# A nanobody against the Maricaulis ribonuclease P protein

A tryptophan, the only one in its chain, sits on a largely helical face of the ribonuclease P protein component from Maricaulis, among leucines, a methionine and several charged residues. This face is the site for a nanobody binder. All structures here are predicted, and every effect comes from comparing computed interfaces, with nothing measured.

Target: MSAPLPAVKRLKTRRQFLHAAKGKKAVRSGVVIQARSRGGSLHVRPDEIGAGFTATRKIGGAVIRNRAKRRLREIARLLLPLHGQPGIDYVFIARASTPSRDWSRLMGEVESALKDLAKGQPQGDREHKAQEA

Starting nanobody: QVQLVESGGGLVQAGGSLRLSCAASGFSSSDYVMHWYRQAPGKEREWVAAILAWTGRTHYADSVKGRFTISRDNAKNTVYLQMNSLKPEDTAVYYCNVHGLTSSGRVGEYWGQGTQVTVSA

In silico complex, binder last:
Amino acid sequence: MSAPLPAVKRLKTRRQFLHAAKGKKAVRSGVVIQARSRGGSLHVRPDEIGAGFTATRKIGGAVIRNRAKRRLREIARLLLPLHGQPGIDYVFIARASTPSRDWSRLMGEVESALKDLAKGQPQGDREHKAQEA
Amino acid sequence: QVQLVESGGGLVQAGGSLRLSCAASGFSSSDYVMHWYRQAPGKEREWVAAILAWTGRTHYADSVKGRFTISRDNAKNTVYLQMNSLKPEDTAVYYCNVHGLTSSGRVGEYWGQGTQVTVSA
């Protein structure tokens, strides 16, 4: 059996977003990330990571909000398999800078936030400190 | 535009070492994650290791931790997998996978064609 990276599934319902909002939170200039365990519901797959994306109207109109959410979705696709924990739902909340923030800075902020949210969770053997040649 | 070229595979006896390389072109200098995957005959593809180009942070599957090291050339766009203490169970086609910002400004995911690693008892 392979030990693949965990699958990442989209959160779709208001209930899922409200549930995650009661969890831990990490705040960065370009993003806020909330994280919470799904619990033991039969509708939750313990081997999957949940990912939701939201933006309030105060960051801009629909085009701006959709751009911000798209940028966060793409970064989550890169980073959640490596930094997310199975059974946890994550909600990524766009901030005013999210649509225009430098891509490398936004990626670094998401990575840093995910690492902070993982503190106090059961540790996996997925993370290793950087080894540069 | 985007090209991934793997090399370094071959036949080696158990306990030996090999170094795989993956040369990537068509991506930004640092805005990507590079993975190694492997697939043995009759089995599903298995994730092996990853490196984040912008920080150099690395991640490993439990089955290879302590034996394999992923690294990136500081001149960029070439990633290595140093495989030590090889076992027959490591026999597989190894694939490089790059996911991130391309030089055209779009996010993309690309796979190499694979390189065979065979570890004899």

Numbering runs sequentially along each chain, without an antibody scheme. Each trial modifies the incumbent, the best design so far.

## The flanks near target Glu111 and Trp103

Trial 1 changes Arg57 to Phe in the binder's CDR2. The variant's affinity is estimated to be lower than the incumbent's. Arg57 forms a salt bridge with target Glu111 while lying against the like-charged Lys115. Losing that bridge may matter here, but the variant has no reliable pose to confirm it.

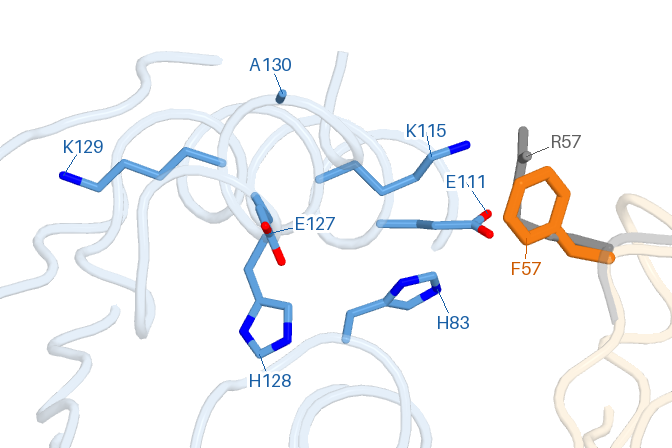
Arg57 to Phe near target His83, Glu111 and Lys115, with the old side chain gray, the new one orange and target residues blue. Here and below, any dashes link polar atoms that lie close in one sampled model; the text counts only contacts that most of the models share.

Trial 2, Leu101 to Val in CDR3, is predicted to make a poorer binder. Leu101 rests on target Trp103, and the shorter valine may not reach the ring. The variant's placement is uncertain.

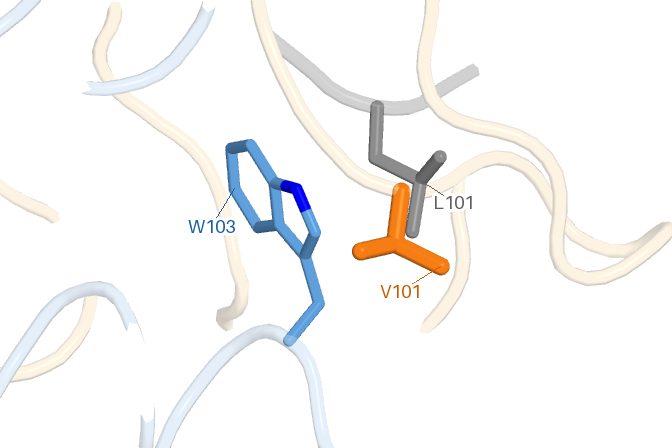
Leu101 to Val beside target Trp103.

In trial 3, CDR2 Thr55 to Asp, modelled binding deteriorates. Thr55 only grazes target Glu111. No dependable pose emerges, but a carboxylate this close to another would plausibly be repelled.

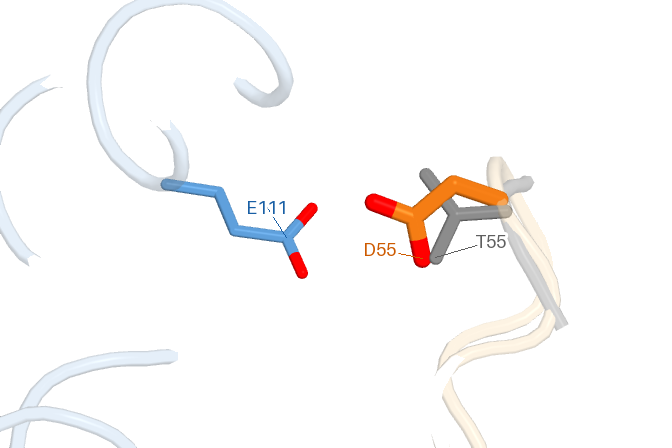
Thr55 to Asp, overlaid on the incumbent's pose, near target Glu111.

For trial 4, CDR3 Val107 to Asn, the computed verdict is reduced binding. Val107 lies against target Glu74 and Trp103. The variant cannot be placed with confidence, though a polar amide probably makes a poor cover for the indole.

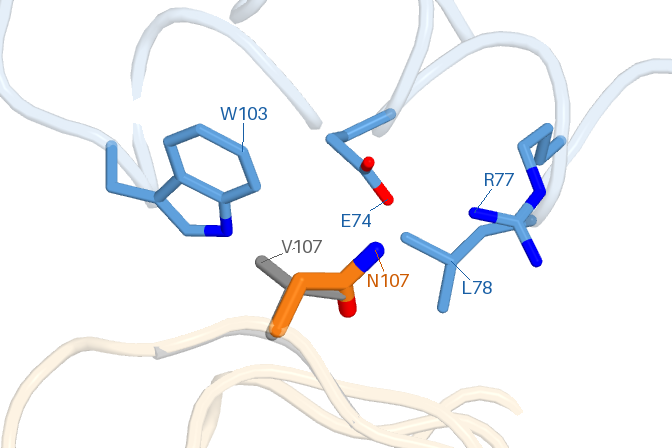
Val107 to Asn, overlaid on the incumbent's pose, among target Glu74, Arg77, Leu78 and Trp103.

## CDR2, CDR1 and the helix carrying target Glu111

Trial 5 changes Thr55 to Ser. Estimated affinity is far higher than the incumbent's. Where threonine merely brushed target Glu111, serine hydrogen-bonds to it, perhaps because the hydroxyl turns more freely without the neighboring methyl. Binder His59 also gains packing and a hydrogen bond with target His83, while framework Glu46 stops packing against target Ser2. Ser55 is carried forward.

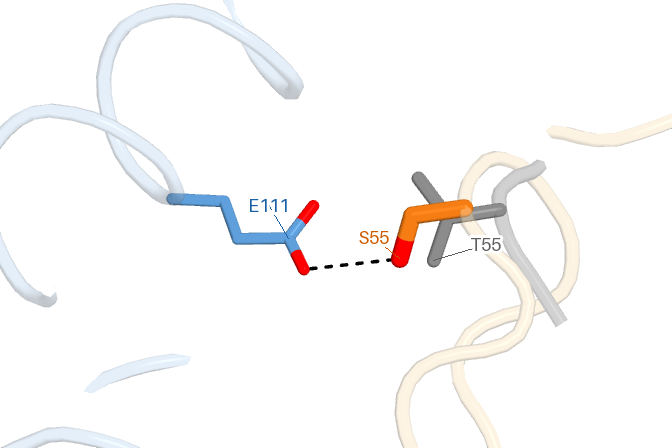
Thr55 to Ser beside target Glu111.

Trial 6, CDR2 Leu52 to Arg, is predicted to make a much poorer binder. Leu52 packs against target Leu79 and Glu111. Arginine might pair with the glutamate, but likely at the cost of crowding a charge against leucine. No trustworthy pose results.

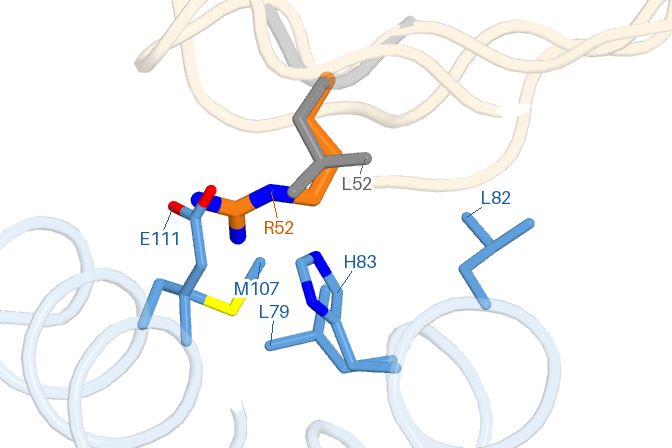
Leu52 to Arg, overlaid on the incumbent's pose, near target Leu79, Leu82 and Glu111.

Trial 7 combines CDR1 Asp31 to Asn with Arg57 to Tyr, and modelled binding improves. Asn31 keeps the aspartate's hydrogen bond to target Ser104, and its packing moves from that serine to Trp103 and Met107. Arg57, which in this incumbent lacks its salt bridge, sits by the like charge of target Lys115. Tyr57 removes that pairing and packs on Lys115 and His83, although binder His59 loses its hold on His83. This trial cannot apportion the credit, and both substitutions are kept.

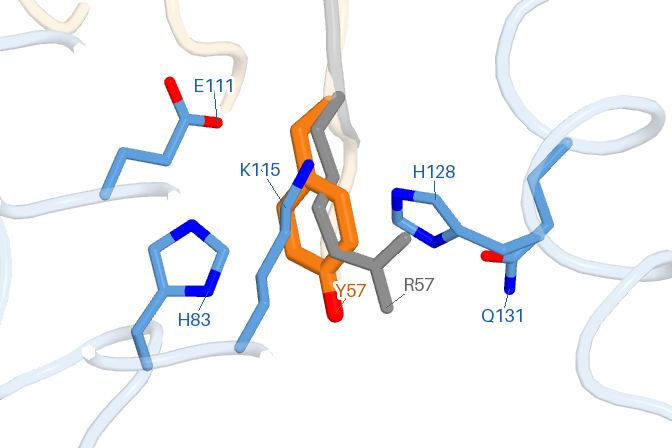
Arg57 to Tyr, with the old binder overlaid on the new pose, near target His83, Glu111 and Lys115.

For trial 8, CDR2 Trp54 to Val, the computed verdict is essentially unchanged binding. Trp54 packs on target Leu79, Met107 and Glu111 and hydrogen-bonds to the glutamate, whereas valine only skims Ser104, Met107 and Glu111. The pose shifts and binder Asn31 adds packing on Ser104, but the contacts do not explain why the loss costs so little. Trp54 stays.

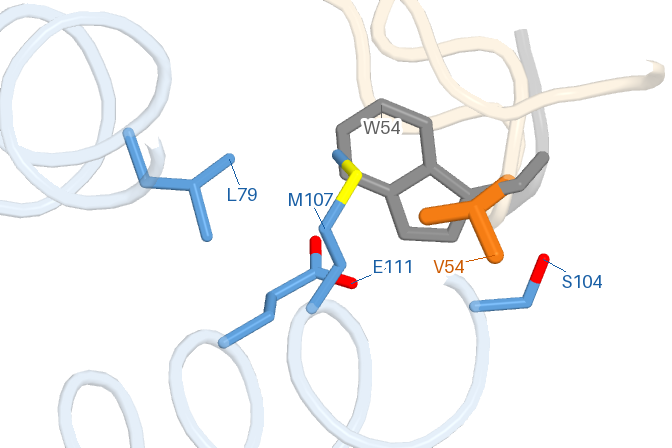
Trp54 to Val among target Leu79, Ser104, Met107 and Glu111.

Trial 9 changes Leu52 to Phe. Estimated affinity falls far below the incumbent's. The binder adopts a different pose, with Phe52 on target Pro6 and Leu82 instead of Leu79 and Glu111. The ring is presumably too bulky for the leucine's niche.

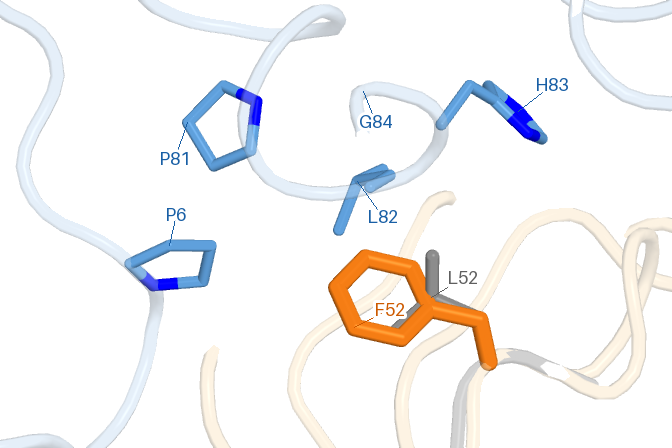
Leu52 to Phe, with the old binder overlaid on the new pose, near target Pro6 and Leu82.

## Around target Leu78 and Glu111

Trial 10 pairs Trp54 to Asp with CDR3 His99 to Trp, and is predicted to make a much poorer binder. No reliable pose is found. Aspartate would put a negative charge where Trp54 bonds to target Glu111, and tryptophan may overfill the place of His99 against target Arg77 and Leu78. Either or both could be responsible.

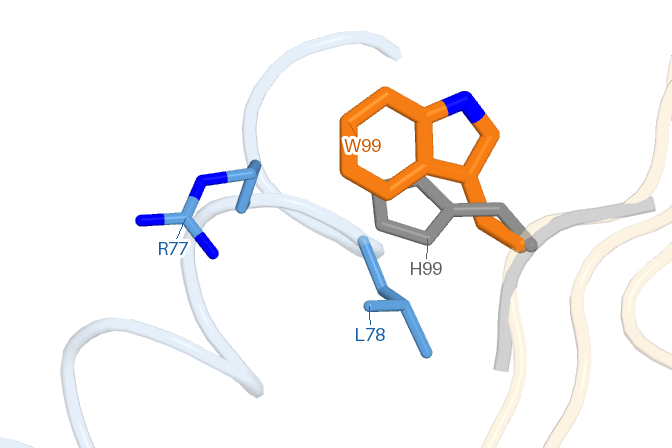
His99 to Trp, overlaid on the incumbent's pose, beside target Arg77 and Leu78.

In trial 11, CDR3 Gly100 to Pro, modelled binding deteriorates sharply. Glycine lightly touches target Leu78, and proline makes no consistent contact. As the pose shifts, binder Asn31 leaves target Met107 and binder Val107 leaves Trp103. Proline's constrained backbone probably distorts the loop.

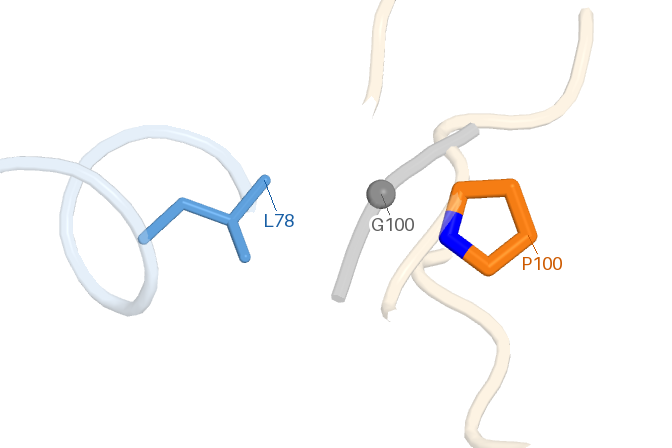
Gly100 to Pro near target Leu78.

For trial 12, Ser55 to Arg, the computed verdict is greatly reduced binding. The hydrogen bond to target Glu111 disappears, and arginine only grazes Gly108 and Glu111 despite its complementary charge. In the shifted pose, binder Tyr57 gains packing on Glu111 and binder Glu46 loses a hydrogen bond to target Ser2. Arginine seems too long to use this position.

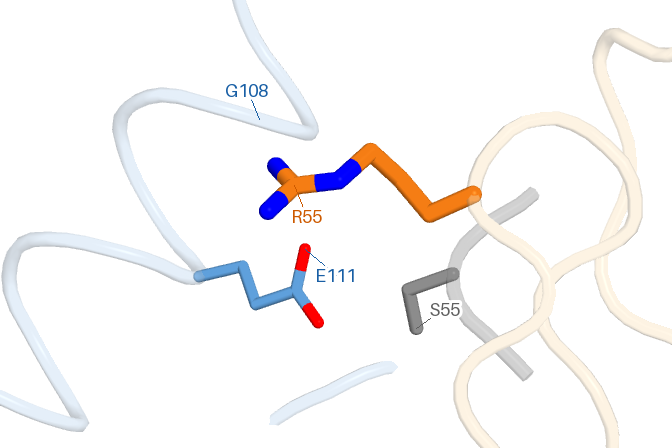
Ser55 to Arg near target Gly108 and Glu111.

Trial 13 combines Leu52 to Ala with Tyr57 to Trp. Estimated affinity is far lower than the incumbent's. The binder docks differently: Ala52 gives up target Leu79 and Glu111 for slight contact with Leu78, and Trp57 lies on Arg77 instead of His83 and Lys115. Lost filling at 52 and added bulk at 57 are both plausible causes.

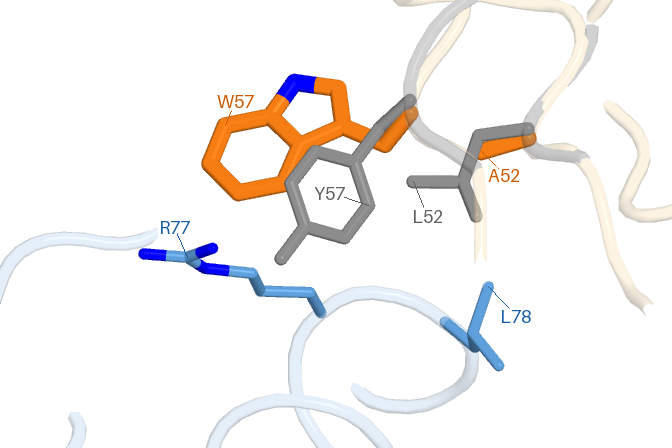
Leu52 to Ala and Tyr57 to Trp, with the old binder overlaid on the new pose, near target Arg77 and Leu78.

Trial 14, Ser55 to Gly, is predicted to make a much poorer binder, with no dependable pose. Glycine lacks the hydroxyl that bonds to target Glu111 and may also loosen the loop. Alongside the other variants at 55, this suggests that small size alone is insufficient and a well-placed hydroxyl matters.

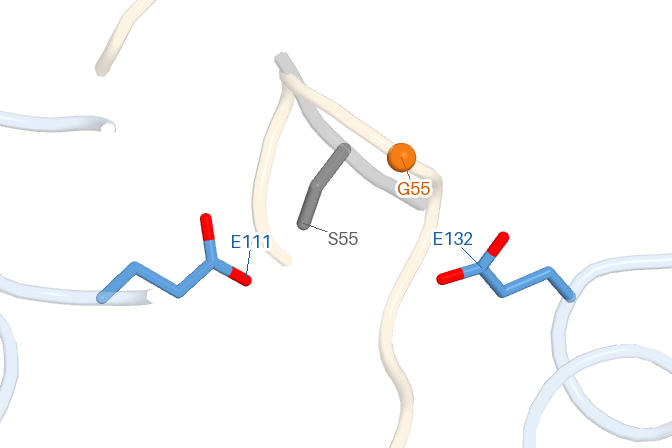
Ser55 to Gly, overlaid on the incumbent's pose, near target Glu111.

## The patch around target Trp103 and Met107

In trial 15, binder Val107 to Phe, modelled binding improves. Phenylalanine keeps valine's contacts with target Glu74 and Trp103 and also reaches Leu78 and Met107, apparently filling a hydrophobic patch more completely. The pose shifts: framework Trp47 gains target Leu82, and binder His59 regains its packing and hydrogen bond with His83, while Asn31 leaves Trp103. Phe107 joins the incumbent.

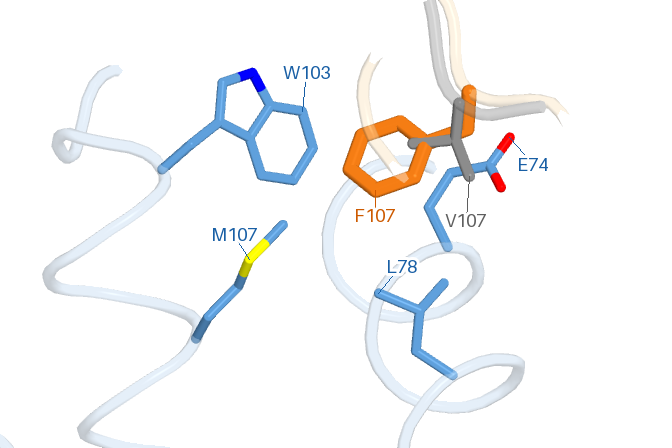
Val107 to Phe among target Glu74, Leu78, Trp103 and Met107.

For trial 16, Asn31 to Asp, the computed verdict is reduced binding. Both side chains hydrogen-bond to target Ser104 and pack on Met107, so the contacts do not explain the difference. A neutral amide may be easier to bury beside methionine. Asn31 stays.

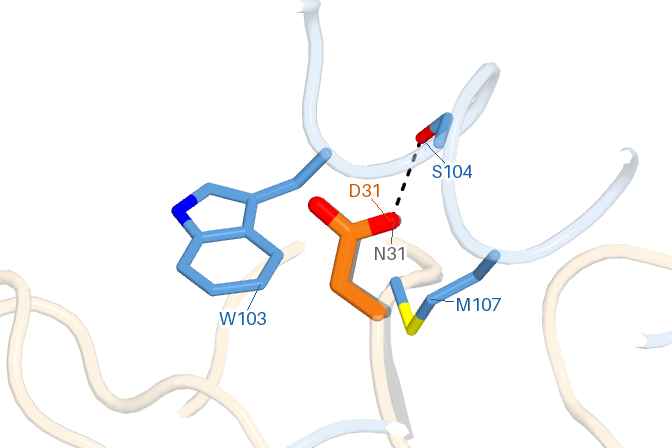
Asn31 to Asp near target Trp103, Ser104 and Met107.

## The assembled interface

The best design carries Asp31 to Asn, Thr55 to Ser, Arg57 to Tyr and Val107 to Phe. It has a confidently modelled interface and is predicted to bind far better than the starting nanobody.

Final nanobody: QVQLVESGGGLVQAGGSLRLSCAASGFSSSNYVMHWYRQAPGKEREWVAAILAWSGYTHYADSVKGRFTISRDNAKNTVYLQMNSLKPEDTAVYYCNVHGLTSSGRFGEYWGQGTQVTVSA

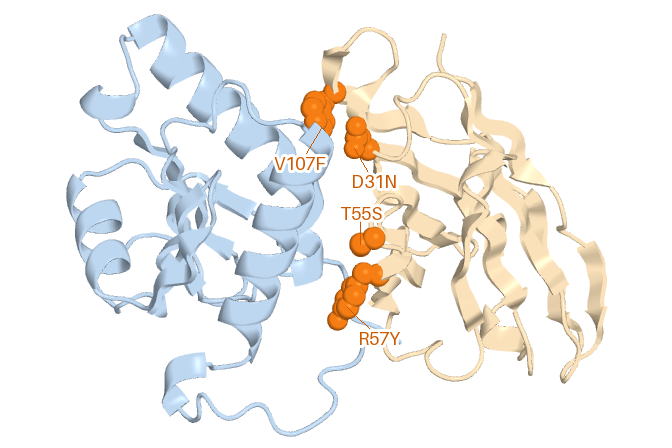
The final complex, with the target pale blue, the binder pale orange and side chains that differ from the start as orange spheres.

The predictions favor hydrophobic cover around target Trp103, from binder Leu101 and an aromatic Phe107 that also reaches Leu78 and Met107. At target Glu111 they favor a short hydrogen-bond donor, binder Ser55, with Leu52 fitted against target Leu79. Neutral residues suit the edges: binder Asn31 at target Ser104, and Tyr57 against His83 and Lys115, though the tyrosine is never tested alone. Binder His35, Trp47, Ala50 and His59 surround target Leu82 but go untested, and Trp54 can give way to valine at little predicted cost.

The predictions disfavor arginine or phenylalanine at binder position 52, aspartate, arginine or glycine at 55, proline at 100, a shorter side chain at 101 and a polar amide at 107. On this surface, a side chain that fits appears to count for more than a complementary charge.